# Mutations in a minibinder against UPF0248 protein DRZ77_00245

The target is UPF0248 protein DRZ77_00245 from a Candidatus Woesearchaeota archaeon.

Target sequence: MRLVDLLNKIRWDEHENEEDYEVWIYDRIAKKEKKIAFKMIANIGKSFIELIDSTEIPLHRIRKIVKRGEVVWEKRR

Starting binder sequence: MSRDEEVKAVLEEIVRTIEEALALLARLRPSPEARRLRALASQVIYAKGHYSGHLARRDYASVLLKKLYAALEYARNKKRKVEAALRRQQ

A model of the two together, with the target as the first chain:
Amino acid sequence: MRLVDLLNKIRWDEHENEEDYEVWIYDRIAKKEKKIAFKMIANIGKSFIELIDSTEIPLHRIRKIVKRGEVVWEKRR
Amino acid sequence: MSRDEEVKAVLEEIVRTIEEALALLARLRPSPEARRLRALASQVIYAKGHYSGHLARRDYASVLLKKLYAALEYARNKKRKVEAALRRQQ
Repeated sequence: MRLVDLLNKIRWDEHENEEDYEVWIYDRIAKKEKKIAFKMIANIGKSFIELIDSTEIPLHRIRKIVKRGEVVWEKRR
Repeated sequence: MSRDEEVKAVLEEIVRTIEEALALLARLRPSPEARRLRALASQVIYAKGHYSGHLARRDYASVLLKKLYAALEYARNKKRKVEAALRRQQ
């Protein structure tokens, strides 16, 4: 499943609960992965996500999606 | 109103709201804002296909009303964002 399709499924699918999900991004400054709760995502674009504080994060910076502590999607190297 | 009638009505309103938002988006002049809004509006296009599928199959039993009202409010917020952008073009 493509990342953008998974993000939209989490947002819109009636059988998904957004509170189960975390999005992990690479923070270039800290040189480590940073966790963002899915509920902090205001908008899902074709090439980026927009957070509730208007921060834009390119989709290619997302490293993995975690559901209830389990990795359900992971970026290929 | 029965639960199924309420689910159907909310599904229809979600789809109608998305269609209205897309029509408004088409009226934006080319600009960085218009391109960004079109890119972000793709998420509501996903919702249109998803909820239109429920209407076409008459699949009302598997749908949680609370999630539908949340989806409707999300769709309305996106429509309002496009409306605001159109007003800024004047």

All structures and binding outcomes here are computed predictions, with no affinity measurements behind them.

## 1. Q to E at position 43

Relative to the starting design, Q to E at position 43 seems to leave predicted complex formation essentially unaffected. In the binder's second helix, Q43 hydrogen bonds to target N43, W12 and the I44 backbone. Glutamate, similar in shape but negatively charged, gives up the N43 contact and forms a salt bridge with target R11. These changes may offset each other, and Q43 stays.

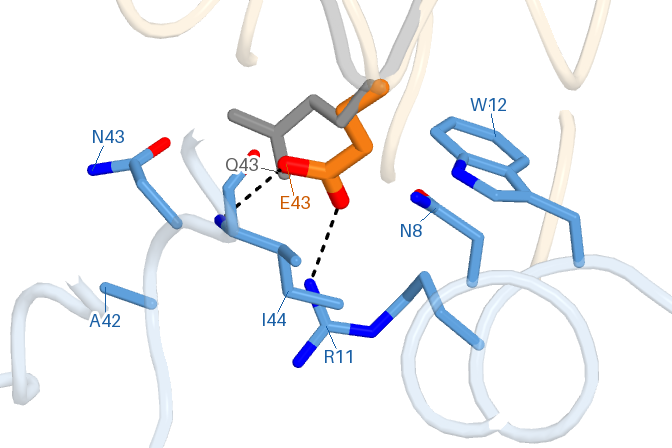
Q to E at position 43 near target R11, W12, N43 and I44, with the old side chain gray, the new one orange and target residues blue. Dashes in these pictures mark polar contacts in a single prediction; some don't hold up in repeat predictions, and the text doesn't count them.

## 2. L to S at position 64

With L to S at position 64, modelled engagement with the target likely remains steady. Both side chains only graze target E14 from a binder loop, which may explain the tolerance. Elsewhere, binder Y74 trades target R11 for N43, and binder A39 settles against target F48. The mutation is not kept.

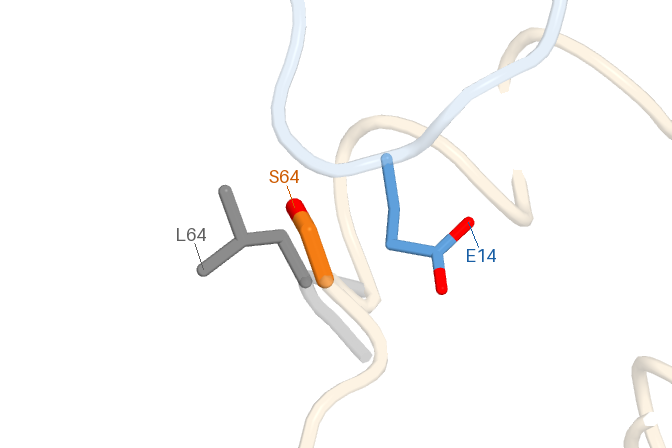
L to S at position 64, with target E14.

## 3. Q to H at position 43

The variant with Q to H at position 43, set against the best design so far, is predicted to be a much weaker binder. No reliable bound arrangement emerges, so the new contacts are unknown. A rigid ring may fit poorly between target W12 and I44, where the more flexible glutamine and glutamate both form hydrogen bonds. Q43 is retained.

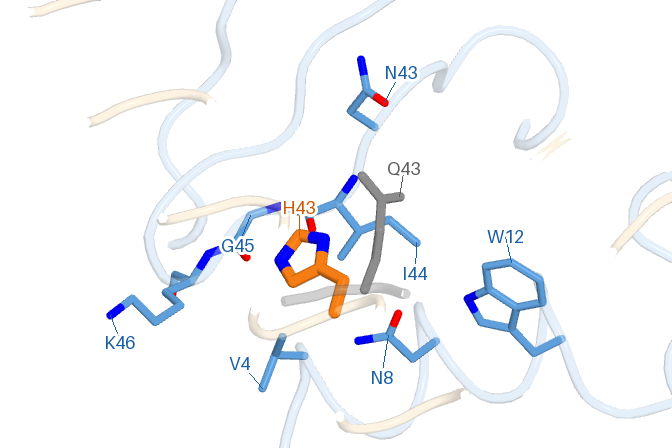
Q to H at position 43, laid onto the earlier design's pose, with target W12, N43, I44 and nearby residues.

## 4. A to G at position 47

When introduced into this binder, A to G at position 47 greatly impairs predicted binding. A47, in the second helix, rests against target W12, whereas the variant cannot be placed on the target with confidence. Glycine removes the methyl group that meets the tryptophan and tends to destabilize helices, and either effect could contribute. The mutation is dropped.

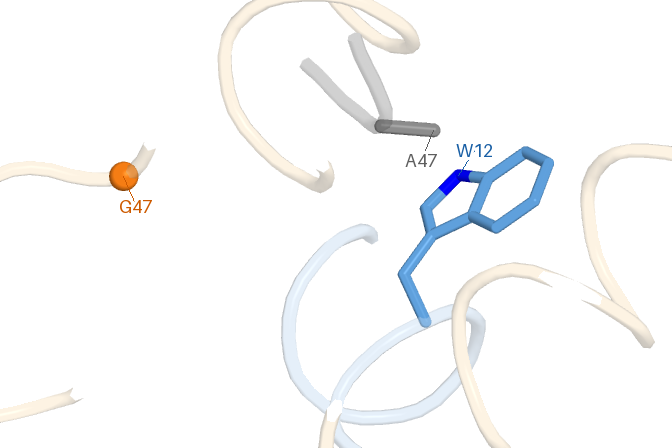
A to G at position 47, laid onto the earlier design's pose, with target W12.

## 5. A to I at position 47

Relative to the best design so far, A to I at position 47 seems to strongly favor complex formation in the model. Isoleucine contacts target W12 as alanine does, but its larger, branched side chain plausibly covers the indole ring better.

Binder H50 and L64 now lie against target E14, and binder K67 hydrogen bonds to the target I10 backbone. Binder Q43 loses its hydrogen bonds to target W12 and N43, and binder Y51 loses its bond to the W12 backbone. The new contacts appear to outweigh these losses, and I47 is carried forward.

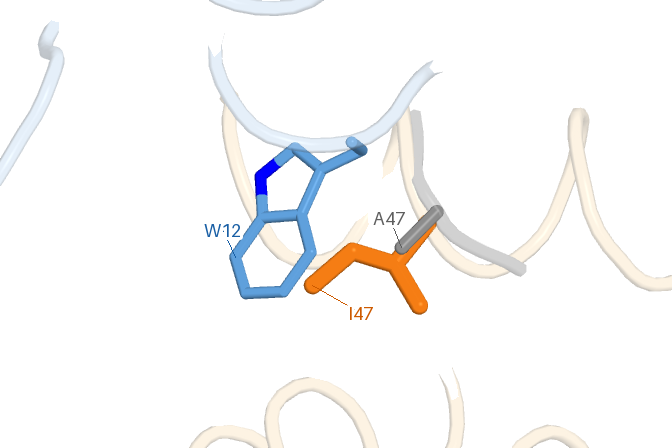
A to I at position 47, with target W12.

## 6. L to R at position 64

With L to R at position 64, predicted engagement likely changes little. Leucine now leans on target E14; arginine preserves that contact and adds hydrogen bonds to target N17 and the backbones of E14 and E16. Such bonds may gain little at a loop, where water competes for them and a long side chain must give up mobility. L64 stays.

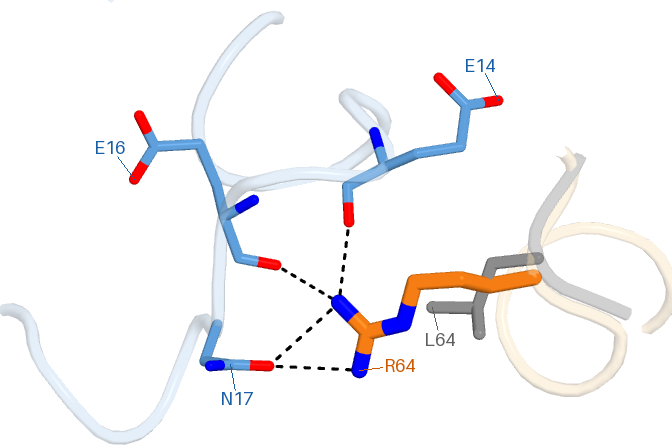
L to R at position 64, with target E14, E16 and N17.

## 7. K to Y at position 78

The variant with K to Y at position 78 is expected to be a stronger binder than the best design so far. K78, in the third helix, hydrogen bonds to target N43 in the starting design, but here neither lysine nor tyrosine holds a persistent target contact. Binder S42 also loses a hydrogen bond to the target I44 backbone. The contacts do not explain the gain. Y78 is carried forward with I47.

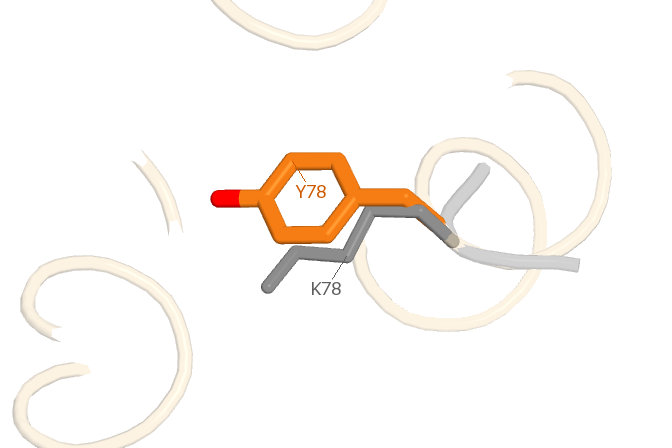
K to Y at position 78, with no target residue close enough to be drawn.

## 8. S to W at position 42

In this binder, S to W at position 42 impairs predicted binding. From the second helix, S42 touches target K46 and hydrogen bonds to its backbone. Tryptophan spreads across target R2, V4 and K46 but loses that bond. The small hydroxyl side chain apparently suits this stretch of backbone better than a bulky ring, and S42 is retained.

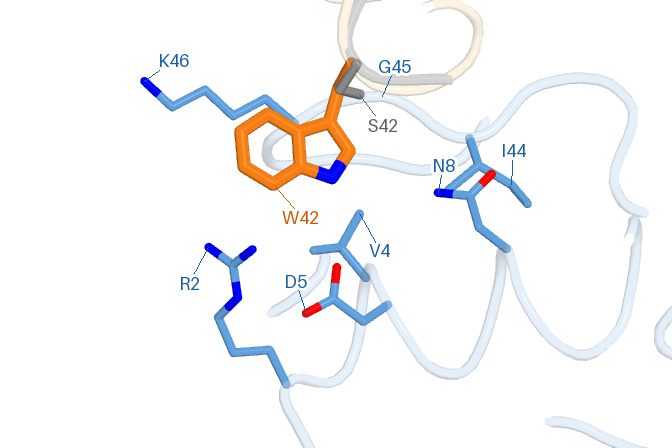
S to W at position 42, with target R2, V4, K46 and nearby residues.

## 9. I to M at position 47

Relative to the best design so far, I to M at position 47 seems to strongly disfavor modelled complex formation. Methionine still meets target W12. Binder H50 loses its packing against target E14, while binder Y51, S62 and V63 gain contacts with target W12, H15 and E14, respectively.

Taken with glycine and alanine, this suggests that the position needs both bulk and the right shape, with a flexible, unbranched chain supporting W12 less well than isoleucine. I47 stays.

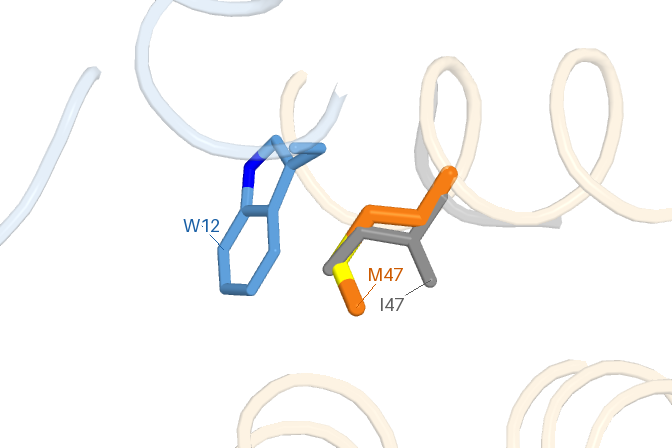
I to M at position 47, with target W12.

## 10. A to N at position 70

With A to N at position 70, computed engagement likely holds steady. This third-helix position only brushes target W12 with either residue. The added amide gains no target partner, consistent with a site at the edge of the interface. The mutation is not kept.

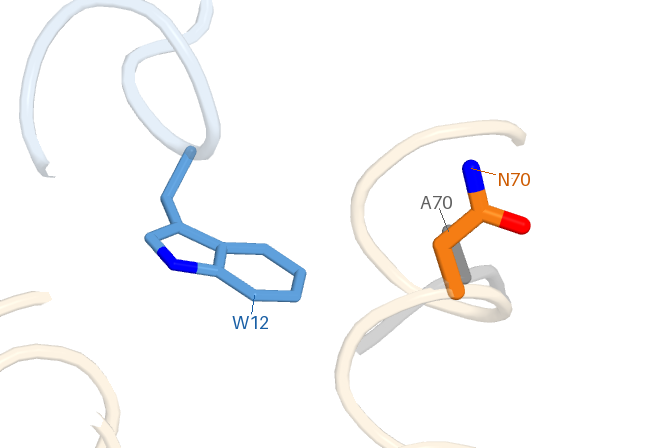
A to N at position 70, with target W12.

## 11. Q to E at position 43

The variant with Q to E at position 43, now made alongside I47 and Y78, is predicted to bind more strongly than the best design so far. Here Q43 touches target I44 and hydrogen bonds to its backbone. Glutamate preserves these contacts and adds a hydrogen bond to target W12, plausibly accepting it from the indole NH.

The same mutation is neutral in the starting design, where glutamine already has a backbone hydrogen bond to W12 and also engages target N43. With those bonds gone, glutamate may have more to offer. E43 is carried forward.

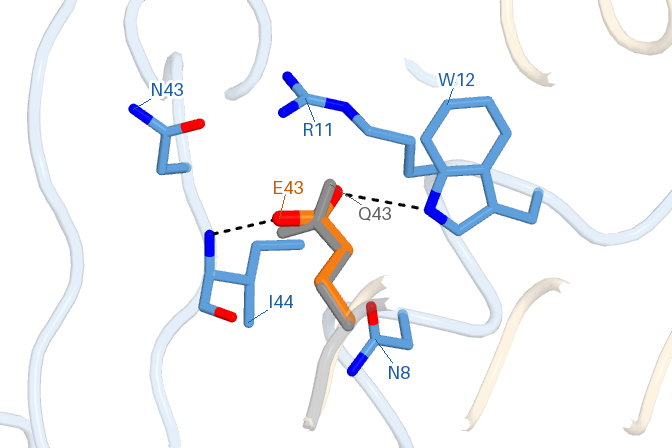
Q to E at position 43, with target N8, R11, W12, N43 and I44.

## 12. H to I at position 54

When introduced into this binder, H to I at position 54 has no clear effect on predicted binding. H54, in the second helix, lies against target E14 and hydrogen bonds to it. Isoleucine cannot form that bond and hardly reaches the glutamate. The contact seems dispensable, perhaps because binder H50 also bonds to E14. H54 stays.

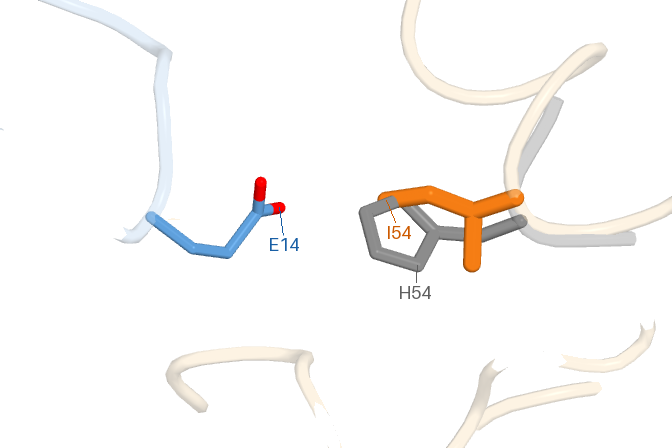
H to I at position 54, with target E14.

## 13. I to M at position 47

Relative to the best design so far, which now includes E43, I to M at position 47 seems to disfavor predicted complex formation. Methionine again touches target W12, but binder K67 loses hydrogen bonds to the target I10 and R11 backbones, and binder L64 leaves target E14. A salt bridge from binder E43 to target R11 and packing of binder V63 against E14 apparently do not compensate. The penalty is smaller than before but again suggests that shape matters here. I47 is retained.

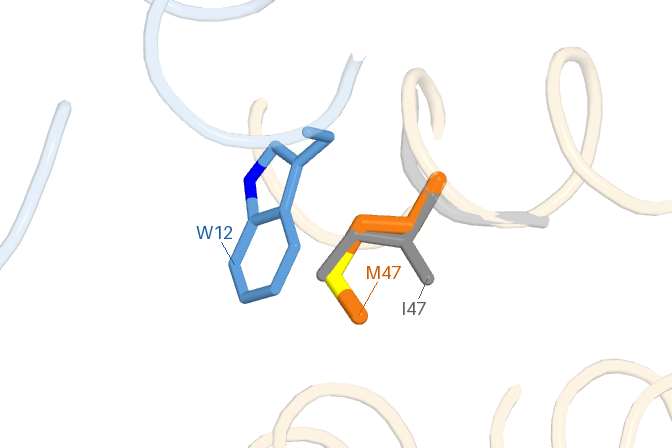
I to M at position 47, with target W12.

## 14. H to M at position 50

With H to M at position 50, modelled engagement likely stays level. From the second helix, H50 contacts target D13 and E14 and hydrogen bonds to the latter. Methionine lies against target W12 instead, while binder Y46 gains contact with target K9 and binder H54 loses its packing on E14. Nonpolar contact may roughly replace the polar one. The mutation is not kept.

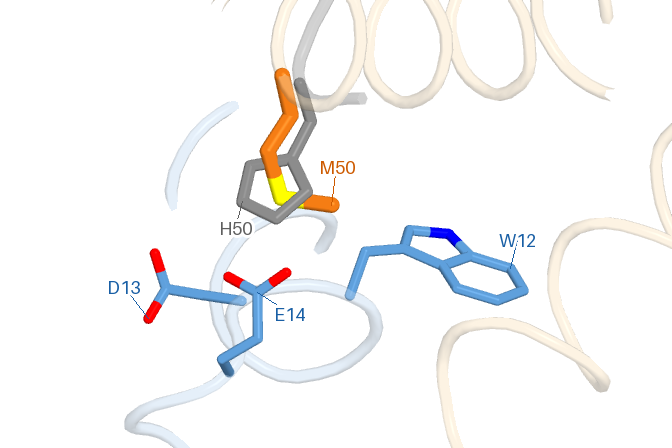
H to M at position 50, with target W12, D13 and E14.

## 15. L to I at position 40

The variant with L to I at position 40 is predicted to bind about as well as the best design so far. Both isomers sit against target N43 and F48 from the second helix, suggesting that this patch accepts either branching pattern. A salt bridge appears between binder E43 and target R11 without evident benefit. L40 stays.

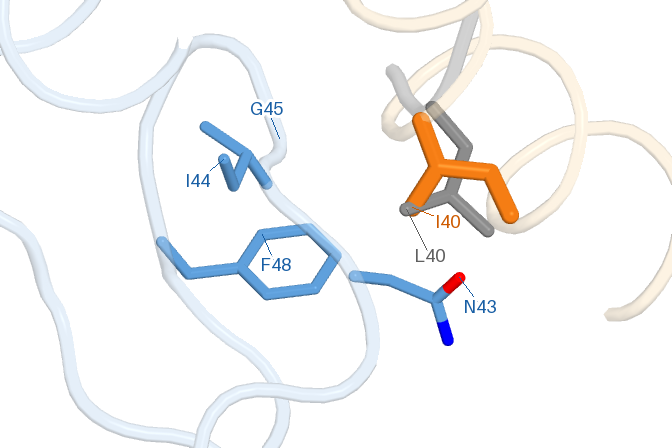
L to I at position 40, with target N43, I44, G45 and F48.

## 16. A to Q at position 71

In this binder, A to Q at position 71 severely impairs predicted binding. A71 touches target W12 from the third helix, and glutamine adds a hydrogen bond to the W12 backbone. However, binder S42 loses hold of target K46 and binder L64 of target E14, although binder Y46 and K67 gain packing on target K9 and E14, respectively. The longer polar side chain may crowd W12 and shift the binder. A71 is retained.

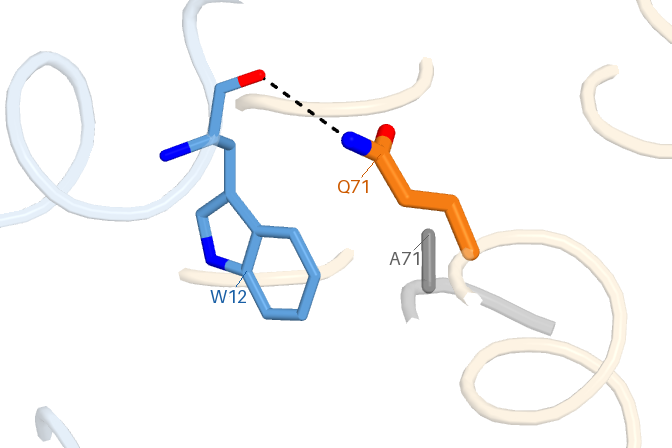
A to Q at position 71, with target W12.

## The final design

The best design overall combines A to I at position 47, K to Y at position 78 and Q to E at position 43. It is predicted to bind far better than the starting design, with a confidently modelled interface.

Final binder sequence: MSRDEEVKAVLEEIVRTIEEALALLARLRPSPEARRLRALASEVIYIKGHYSGHLARRDYASVLLKKLYAALEYARNYKRKVEAALRRQQ

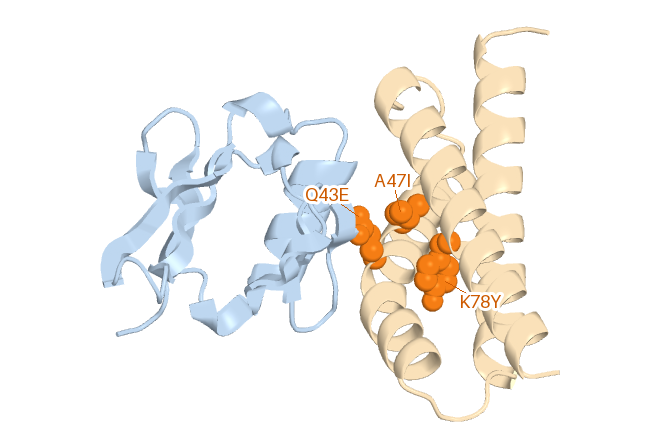
The final complex, with the target pale blue, the binder pale orange and side chains that differ from the start as orange spheres.

## What the predictions favor

The interface centers on target W12, surrounded by binder E43, Y46, I47, K67, A71 and Y74. The predictions favor branched, nonpolar isoleucine at 47, small alanine at 71 and, with I47 and Y78 present, glutamate at 43. Serine at 42 suits the target backbone at I44 and K46. Tyrosine at 78 is favored for reasons the contacts do not reveal.

Binder R36 forms salt bridges with target E50 and E56, and binder K67 hydrogen bonds to the target backbone around W12, but neither these nor Y46 and Y74 are tested by mutation. Position 40 accepts leucine or isoleucine against target F48, and positions 50, 54, 64 and 70 tolerate the individual changes tried.

The predictions argue against glycine or methionine at 47, histidine at 43, tryptophan at 42 and glutamine at 71. They favor a close fit around target W12 over simply adding hydrogen bonds or salt bridges.